Interviewer: The target is a bacterial DUF302 domain-containing protein: MELGIGTTLTADFDDAVARTRAALQEQGFGVLTEIDLQTTLKEKIGADLDRYLILGACNPGLANRAVGADPQIGLLLPCNVVVRSEGSSAVVVEAMNPQLMVEVTGNPELAAVAEEAAGLLRAAVGSLTS

The starting antibody Fv is: VH: QVQLQESGPGLVKPSETLSLTCTVSGFSSRIDLWHWVRQAPGKGLEWLGVISAKGKTVYNTPFTSRLTISVDTSKNQFSLKLSSVTAADTAVYYCARSRGTYLLHWGQGTLVTVSS VL: EIVLTQSPDFQSVTPKEKVTITCRASQSVSDYLHWYQQKPDQSPKLLIKHASELLSGIPSRFSGSGSGTDFTLTINSLEAEDAATYYCQQSSSKLLTFGQGTKLEIK

Predicted structure:
């Protein structure tokens, strides 16, 4: 099973981020948290990373159903979406694969929520290359 | 290609325990879910329950006191035990596989008759 | 429990006719409604998942539509081999349920 649902864009990084936010919103995912990992690691330890942004995406209806099915599931929420540079013009966009909720917990009650979340995230990521 | 095959006794006496095994070939994924479904003669499909590779189960409400589903991943098998059977439990029993929430692969089914 | 009610229970049909089978859910199941075909003495076979997604290898004369509580399976030009019992199944709940079935026979 793949860790993420993703694609690679030939695009400006800031444009790729803006398009990713819009694509997630179209599928009902709001961005609740944001970590600029490049800047954070540069400030904290002087590391030199290429641009690396972690977006914590949340569809509230799906999150409510997931927590209702398994209160421990918050350890795997929100659905992280990574936008990162790879070379001079490639930008990788990759959402966490919600099927991991079922694989890690083994809880069949999460199957419907995981399938729906994965379908919506595939639609969001797929729209970036159209 | 996943294939499923039910096995077990075709005749069970009333009040005893019905016991079936499903053998899975091509078993590969931890997100697969393993179901039991039955069909009484001339009747519709009735979902009994599901188990994950980690052994967690969900049982249909009428069966919660009588049904046990278990899995043995080392043998690529999962099983059904239904206790205290009556004539109403006579049915063809199917095992099935889902990834997500639809039943994609089904066994051929095995008839179990509950009779004295 | 989510109850699925199919209509009709039984229908005698002529080849090449358009056949429509309905499934109504007692509460919304979104698009988590799936259709199965079962021929005599055979296991059920998945035809359509998520209301309208036709599985690979299933003839294009089959289609599905609907969302929420009302769903339809359509066979656009019936063939003799389509004589079978058809079931809808919902997976919106952790407790899966099937409709009672619709039997199609050839006149």
């Amino acid at each position: 099973m793949e860790l993420g649902i993703g694609t690679t864009l030939t695009a400006d990084f800031d444009d790729a981020v803006a398009r990713t936010r819009a694509a997630l919103q179209e599928q009902g995912f709001g961005v609740l948290t944001e970590i600029d990992l490049q800047t954070t690691l540069k400030e904290k330890i002087g590391a030199d990373l290429d641009r690396y942004l972690i977006l914590g995406a949340c569809n509230p209806g799906l999150a409510n159903r997931a927590v209702g099915a398994d209160p421990q599931i918050g350890l795997l929420l929100p659905c992280n979406v990574v936008v990162r540079s790879e070379g001079s013009s490639a930008v990788v966009v990759e959402a966490m694969n919600p099927q991991l909720m079922v694989e890690v917990t083994g809880n069949p009650e999460l199957a419907a929520v995981a399938e729906e979340a994965a379908g919506l995230l595939r639609a969001a990521v797929g729209s970036l290359t159209s | 290609q996943v294939q499923l095959q039910e096995s077990g006794p075709g005749l069970v006496k009333p009040s005893e325990t019905l016991s079936l095994t499903c053998t899975v070939s091509g078993f590969s994924s931890r997100i697969d879910l393993w179901h039991w479904v039955r069909q009484a003669p001339g009747k519709g499909l009735e979902w009994l329950g599901v188990i994950s590779a980690k052994g967690k189960t969900v049982y249909n409400t009428p069966f919660t006191s009588r049904l046990t589903i278990s899995v043995d991943t080392s043998k690529n098998q999962f099983s059904l035990k239904l206790s205290s059977v009556t004539a109403a439990d006579t049915a063809v029993y199917y095992c099935a596989r889902s990834r997500g929430t639809y039943l994609l692969h089904w066994g051929q089914g095995t008839l179990v008759t509950v009779s004295s | 429990e989510i109850v699925l009610t199919q209509s009709p229970d039984f229908q005698s049909v002529t080849p090449k006719e358009k056949v429509t089978i309905t499934c109504r859910a007692s509460q919304s199941v979104s698009d988590y409604l799936h259709w199965y075909q079962q021929k005599p003495d055979q296991s059920p076979k998945l035809l359509i998942k998520h209301a309208s997604e036709l599985l690979s290898g299933i003839p294009s004369r089959f289609s599905g539509s609907g969302s929420g509580t009302d769903f339809t399976l359509t066979i656009n030009s019936l063939e003799a081999e389509d004589a079978a019992t058809y079931y809808c199944q919902q997976s919106s709940s952790k407790l899966l349920t099937f409709g009672q079935g619709t039997k199609l026979e050839i006149k």

Where do they meet?

Designer: The heavy chain covers the target's Gly106 and Asn107 loop and the flanking helices, gathering around target Pro108. The light chain meets target Glu109, Glu115 and Glu116. All structures and binding outcomes here come from computation, not experiment. Numbering is sequential along each chain; binder residues are marked heavy or light, and the rest are the target's.

Interviewer: Is there any binding penalty from light Y32N + light K94N?

Designer: Yes, a penalty is predicted. In the parent, light Tyr32 hydrogen-bonds to Glu116 and light Lys94 forms a salt bridge with Glu109. Short, neutral asparagines may forfeit both, but the variant cannot be placed reliably, and neither replacement can be singled out.

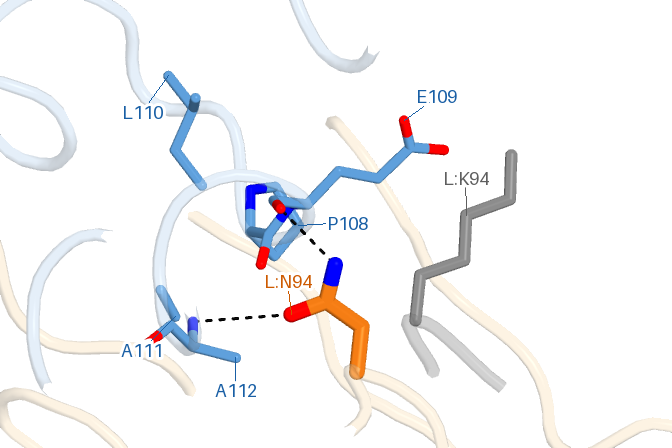
Light K94N near target Pro108 through Ala112, with the old side chain gray, the new one orange and target residues blue. These views use one predicted model apiece and draw its polar contacts as dashes; the text counts only contacts that most of the models share.

Interviewer: Is heavy K56F + heavy T101D likely to strengthen binding?

Designer: No, it is expected to weaken it. Heavy Lys56 hydrogen-bonds to the Thr105 backbone, and heavy Thr101 to Glu115. The new arrangement is uncertain, but phenylalanine cannot donate that first bond, and aspartate could repel Glu115.

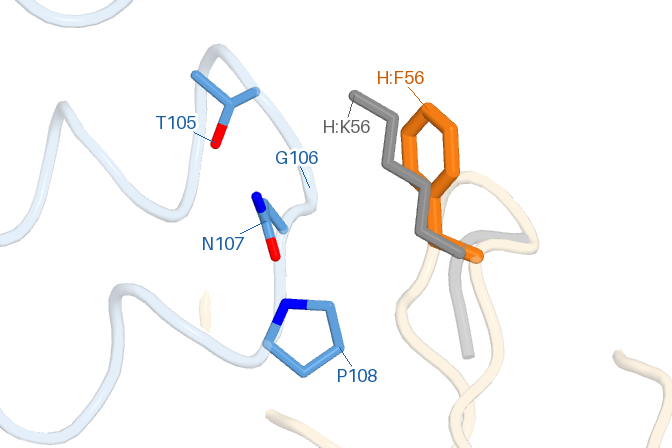
Heavy K56F beside target Thr105 through Pro108.

Interviewer: Is the heavy R30G + light S92Y variant a stronger binder?

Designer: Yes, it is predicted to be stronger, and becomes the parent. In CDR-H1, glycine gives up most of the arginine's contact with Glu103. In CDR-L3, tyrosine reaches Arg65, where serine had no consistent partner. Light Tyr32 also gains hydrogen bonds to the target backbone, while heavy Lys54 loses one. Either replacement could be responsible.

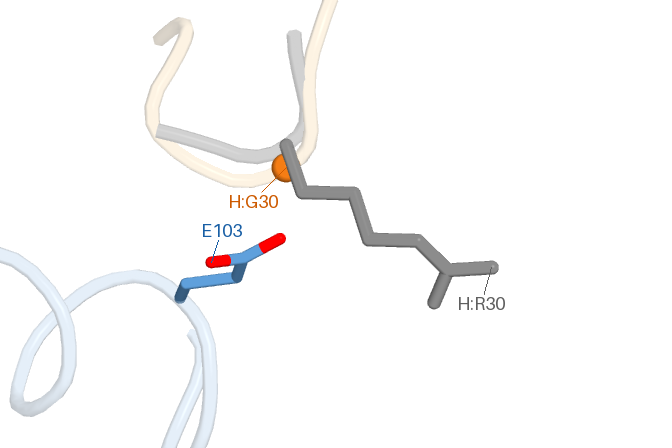
Heavy R30G beside target Glu103.

Interviewer: How does heavy G30V + heavy G100P compare with this parent?

Designer: It probably underperforms in the model. Valine rests against Glu103, and proline against Ala111 and Glu115. However, heavy Ile31 leaves Gln99, and heavy Thr101 loses its backbone hydrogen bond to Glu115. The glycines may allow loop shapes that suit their neighbors.

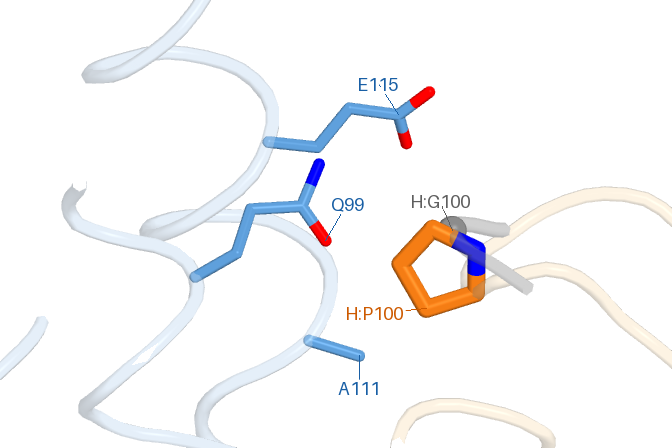
Heavy G100P with target Gln99, Ala111 and Glu115.

Interviewer: Does heavy T101S carry a binding penalty?

Designer: None is predicted, and no bonus either. Serine keeps the side-chain hydrogen bond to Glu115 but drops threonine's backbone bond and its packing against Ala111, Ala112 and Glu115. Light Tyr92 gains a backbone bond to Arg65. The hydroxyl may be what matters at this CDR-H3 position; threonine stays.

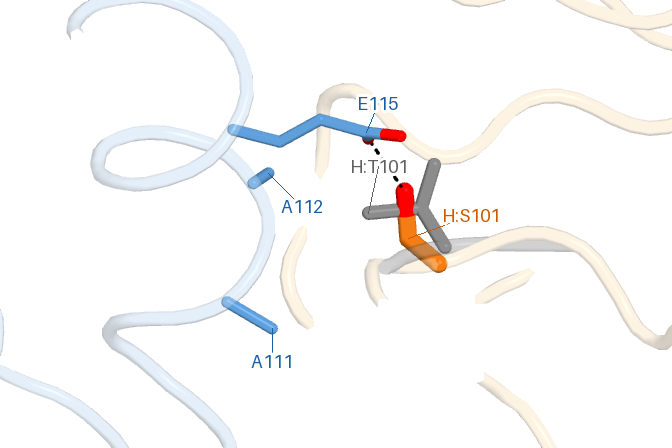
Heavy T101S near target Ala111, Ala112 and Glu115.

Interviewer: Is light Y32L likely to strengthen binding?

Designer: Yes, likely, according to the prediction, and it is carried forward. This CDR-L1 leucine still lies against Ala112, Glu115 and Glu116, without tyrosine's hydrogen bonds to their helix backbone. Light Tyr92 now reaches Glu116 too, so a smaller nonpolar side chain may let the two fit together better.

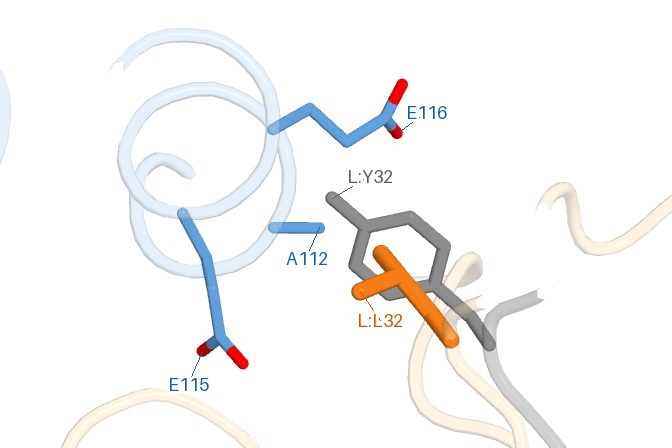
Light Y32L against target Ala112, Glu115 and Glu116.

Interviewer: Is the heavy G30M variant a stronger binder?

Designer: No, it is modelled as weaker. Glycine grazes Val102 and Glu103; methionine only grazes Glu103, and heavy Ile31 again loses Gln99. The added bulk seems to disturb its neighbor while gaining little itself.

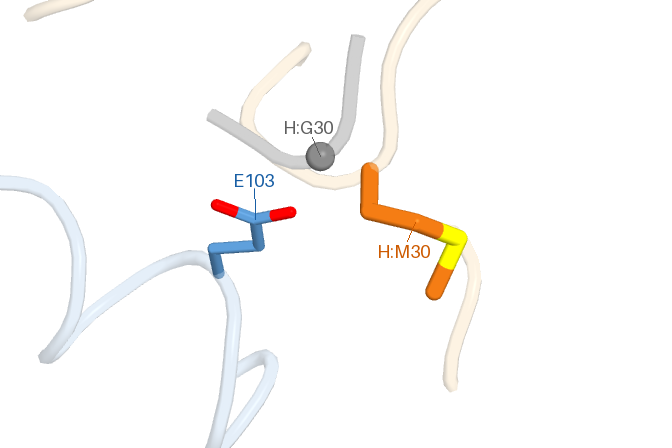
Heavy G30M beside target Glu103.

Interviewer: Evaluate light Y92R against the parent.

Designer: It probably matches the parent in predicted binding. Tyrosine lies against Arg65 and Glu116. Arginine makes a salt bridge with Glu116 but brings its positive charge close to Arg65, so attraction and repulsion may cancel. Tyrosine stays.

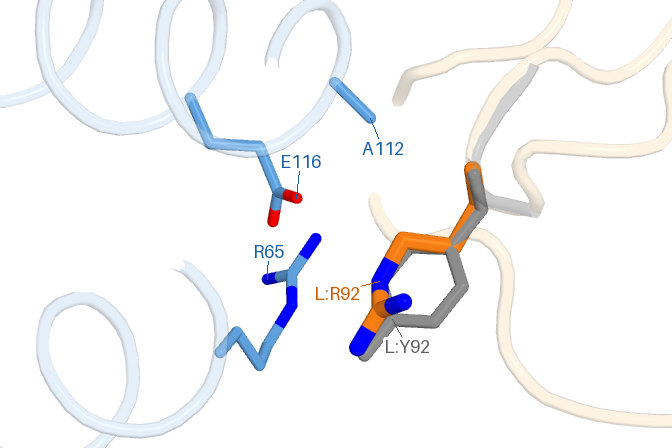
Light Y92R with target Arg65, Ala112 and Glu116.

Interviewer: Any binding penalty from heavy R99K?

Designer: Neither a penalty nor a bonus is computed. This CDR-H3 arginine only brushes Glu115, and lysine finds no lasting contact. With the charge preserved, little seems to be at stake, and the parent stands.

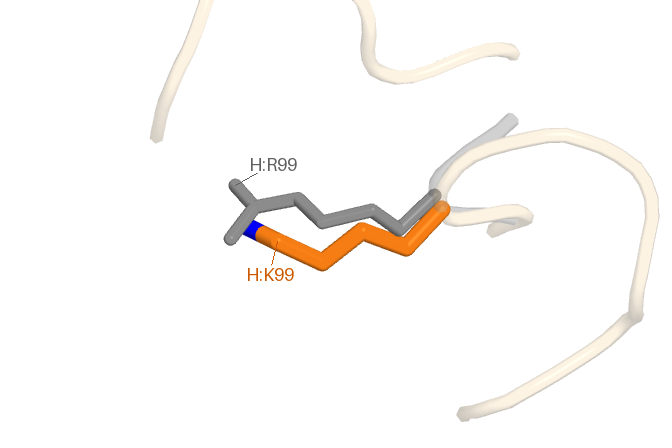
Heavy R99K, with no target residue near enough to draw.

Interviewer: Is heavy V58F likely to strengthen binding?

Designer: No, the prediction is that it weakens it. This CDR-H2 valine sits against Pro108, whereas phenylalanine meets Glu109 instead. Light Leu32 and light Tyr92 both lose Glu116, suggesting that the large ring shifts the wider interface.

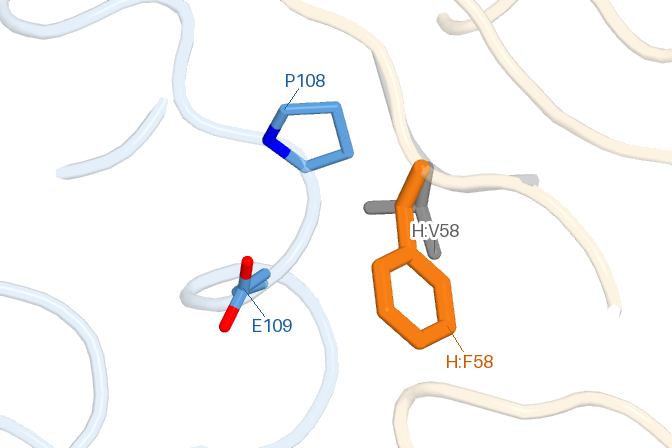
Heavy V58F near target Pro108 and Glu109.

Interviewer: Is the light L96Y variant a stronger binder?

Designer: Yes, it is computed to be stronger, and becomes the parent. Neither leucine nor tyrosine at this CDR-L3 position holds a contact with the target, so the contacts don't explain the gain.

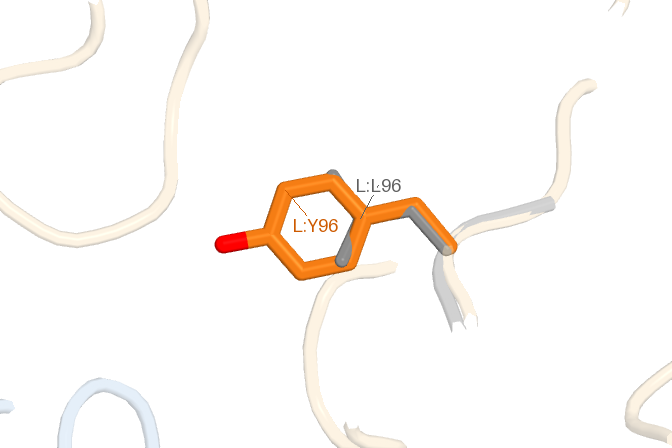
Light L96Y, with no target residue within drawing range.

Interviewer: How does heavy L33N + heavy V50Y compare with the parent?

Designer: It is predicted to underperform by a wide margin. Heavy Leu33 and heavy Val50 both press against Pro108, and the variant has no dependable placement. A polar asparagine and a bulky tyrosine plausibly spoil the nonpolar fit around that ring.

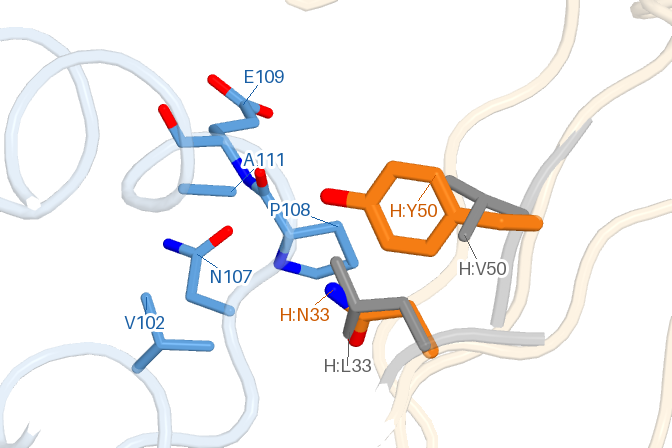
Heavy L33N + heavy V50Y laid onto the parent's pose, with target Val102, Asn107, Pro108, Glu109 and Ala111.

Interviewer: Any binding penalty from heavy G30N + heavy V50Y?

Designer: Yes, a large predicted penalty. Asparagine adds hydrogen bonds to Glu103 that glycine lacked, and tyrosine keeps contact with Pro108. But heavy Ser52 loses its hydrogen bond and packing with Gly106, and heavy Lys54 leaves Thr105. Both steep declines share heavy V50Y, which suggests crowding, though it is not tested alone.

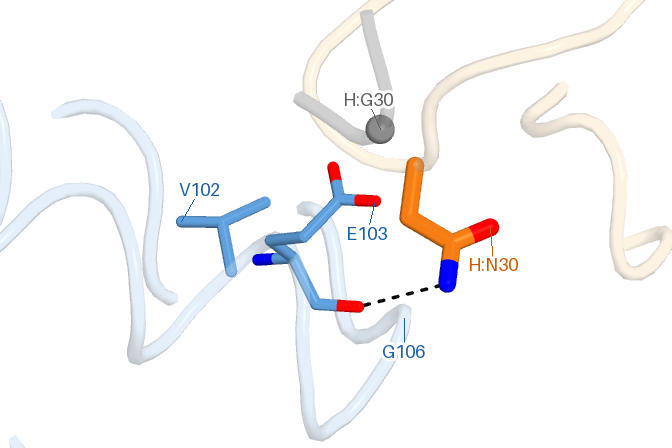
Heavy G30N with target Val102, Glu103 and Gly106.

Interviewer: On the current parent, is heavy R99K likely to strengthen binding?

Designer: No, it is probably neutral in the model. Lysine skims Glu115 as arginine does, and heavy Ile31 loses contact with Glu103 at no evident cost. Arginine stays.

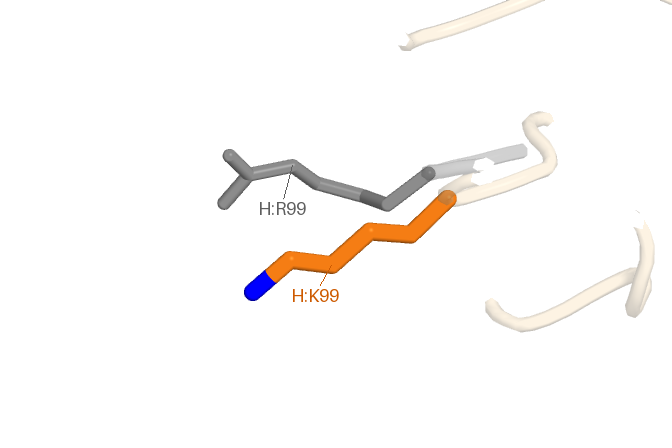
Heavy R99K, with no target residue close enough to show.

Interviewer: Is the light S91G variant a stronger binder?

Designer: No, it is expected to bind about as well. Serine and glycine both make only glancing contact with Ala112, so this CDR-L3 hydroxyl appears to add little. The parent is unchanged.

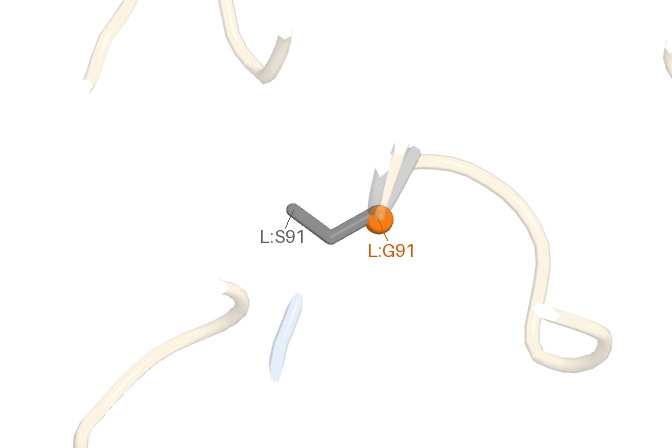
Light S91G, with no target residue near enough to include.

Interviewer: Evaluate heavy G30S + heavy I31G against the parent.

Designer: It is predicted to roughly match the parent, which is retained. Removing isoleucine sacrifices packing against Met1, Gln99 and Glu103. Meanwhile serine hydrogen-bonds to Glu103 and heavy Leu33 gains Val102, which may compensate.

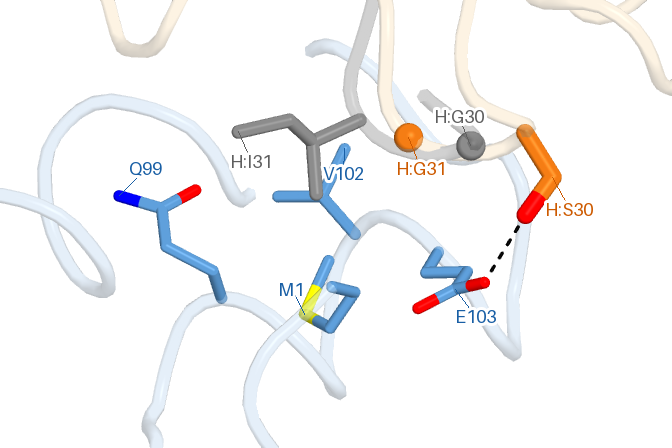
Heavy G30S + heavy I31G near target Met1, Gln99, Val102 and Glu103.

Interviewer: Any binding penalty from heavy I31L + heavy V58E?

Designer: Yes, the model gives a penalty. Leucine keeps Met1 and Gln99 but loses Glu103. Glutamate gives up valine's contact with Pro108 and puts a negative charge near Glu109. Repulsion is a plausible cause, though the two replacements are not separated.

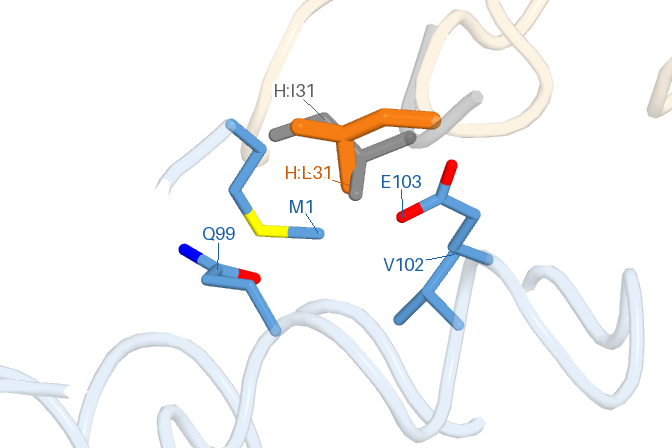
Heavy I31L near target Met1, Gln99, Val102 and Glu103.

Interviewer: Which design ranks highest overall?

Designer: The one carrying heavy R30G + light Y32L + light S92Y + light L96Y. Its predicted binding is far better than the start's, and its interface is modelled with confidence. The sequence is: VH: QVQLQESGPGLVKPSETLSLTCTVSGFSSGIDLWHWVRQAPGKGLEWLGVISAKGKTVYNTPFTSRLTISVDTSKNQFSLKLSSVTAADTAVYYCARSRGTYLLHWGQGTLVTVSS VL: EIVLTQSPDFQSVTPKEKVTITCRASQSVSDLLHWYQQKPDQSPKLLIKHASELLSGIPSRFSGSGSGTDFTLTINSLEAEDAATYYCQQSYSKLYTFGQGTKLEIK

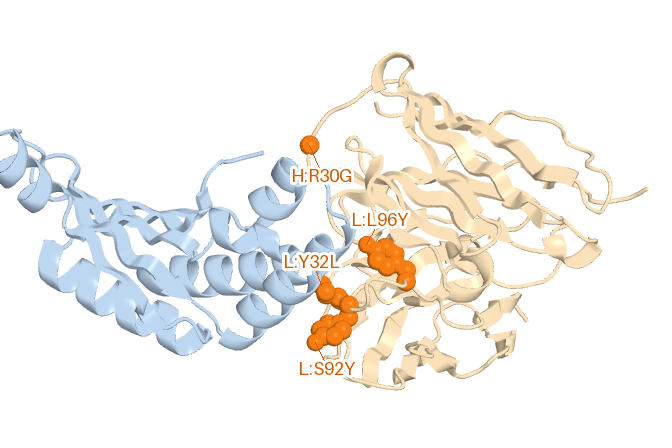
The whole final complex, with the target pale blue, the binder pale orange and side chains that differ from the start as orange spheres.

Interviewer: What does this target want from a binder?

Designer: The predictions favor modest nonpolar side chains around Pro108, supplied by heavy Leu33, heavy Val50 and heavy Val58. Beside them, heavy Ser52 and heavy Lys56 hydrogen-bond to the target backbone. The acidic helix takes polar partners: light Lys94 for Glu109, a hydroxyl at heavy 101 together with light His50 for Glu115, and light Ser30 for Glu116.

They also favor leucine at light 32 against that helix, tyrosine or arginine at light 92 spanning Arg65 and Glu116, and tyrosine at light 96, for unclear reasons. Glycine suits heavy 30 while heavy Ile31 does the packing, though serine followed by glycine fares similarly.

They disfavor aromatic bulk at heavy 58 and probably heavy 50, methionine at heavy 30 and, less certainly, acidic side chains facing Glu109 or Glu115. Variants that add a local contact while dislodging established ones often rank lower.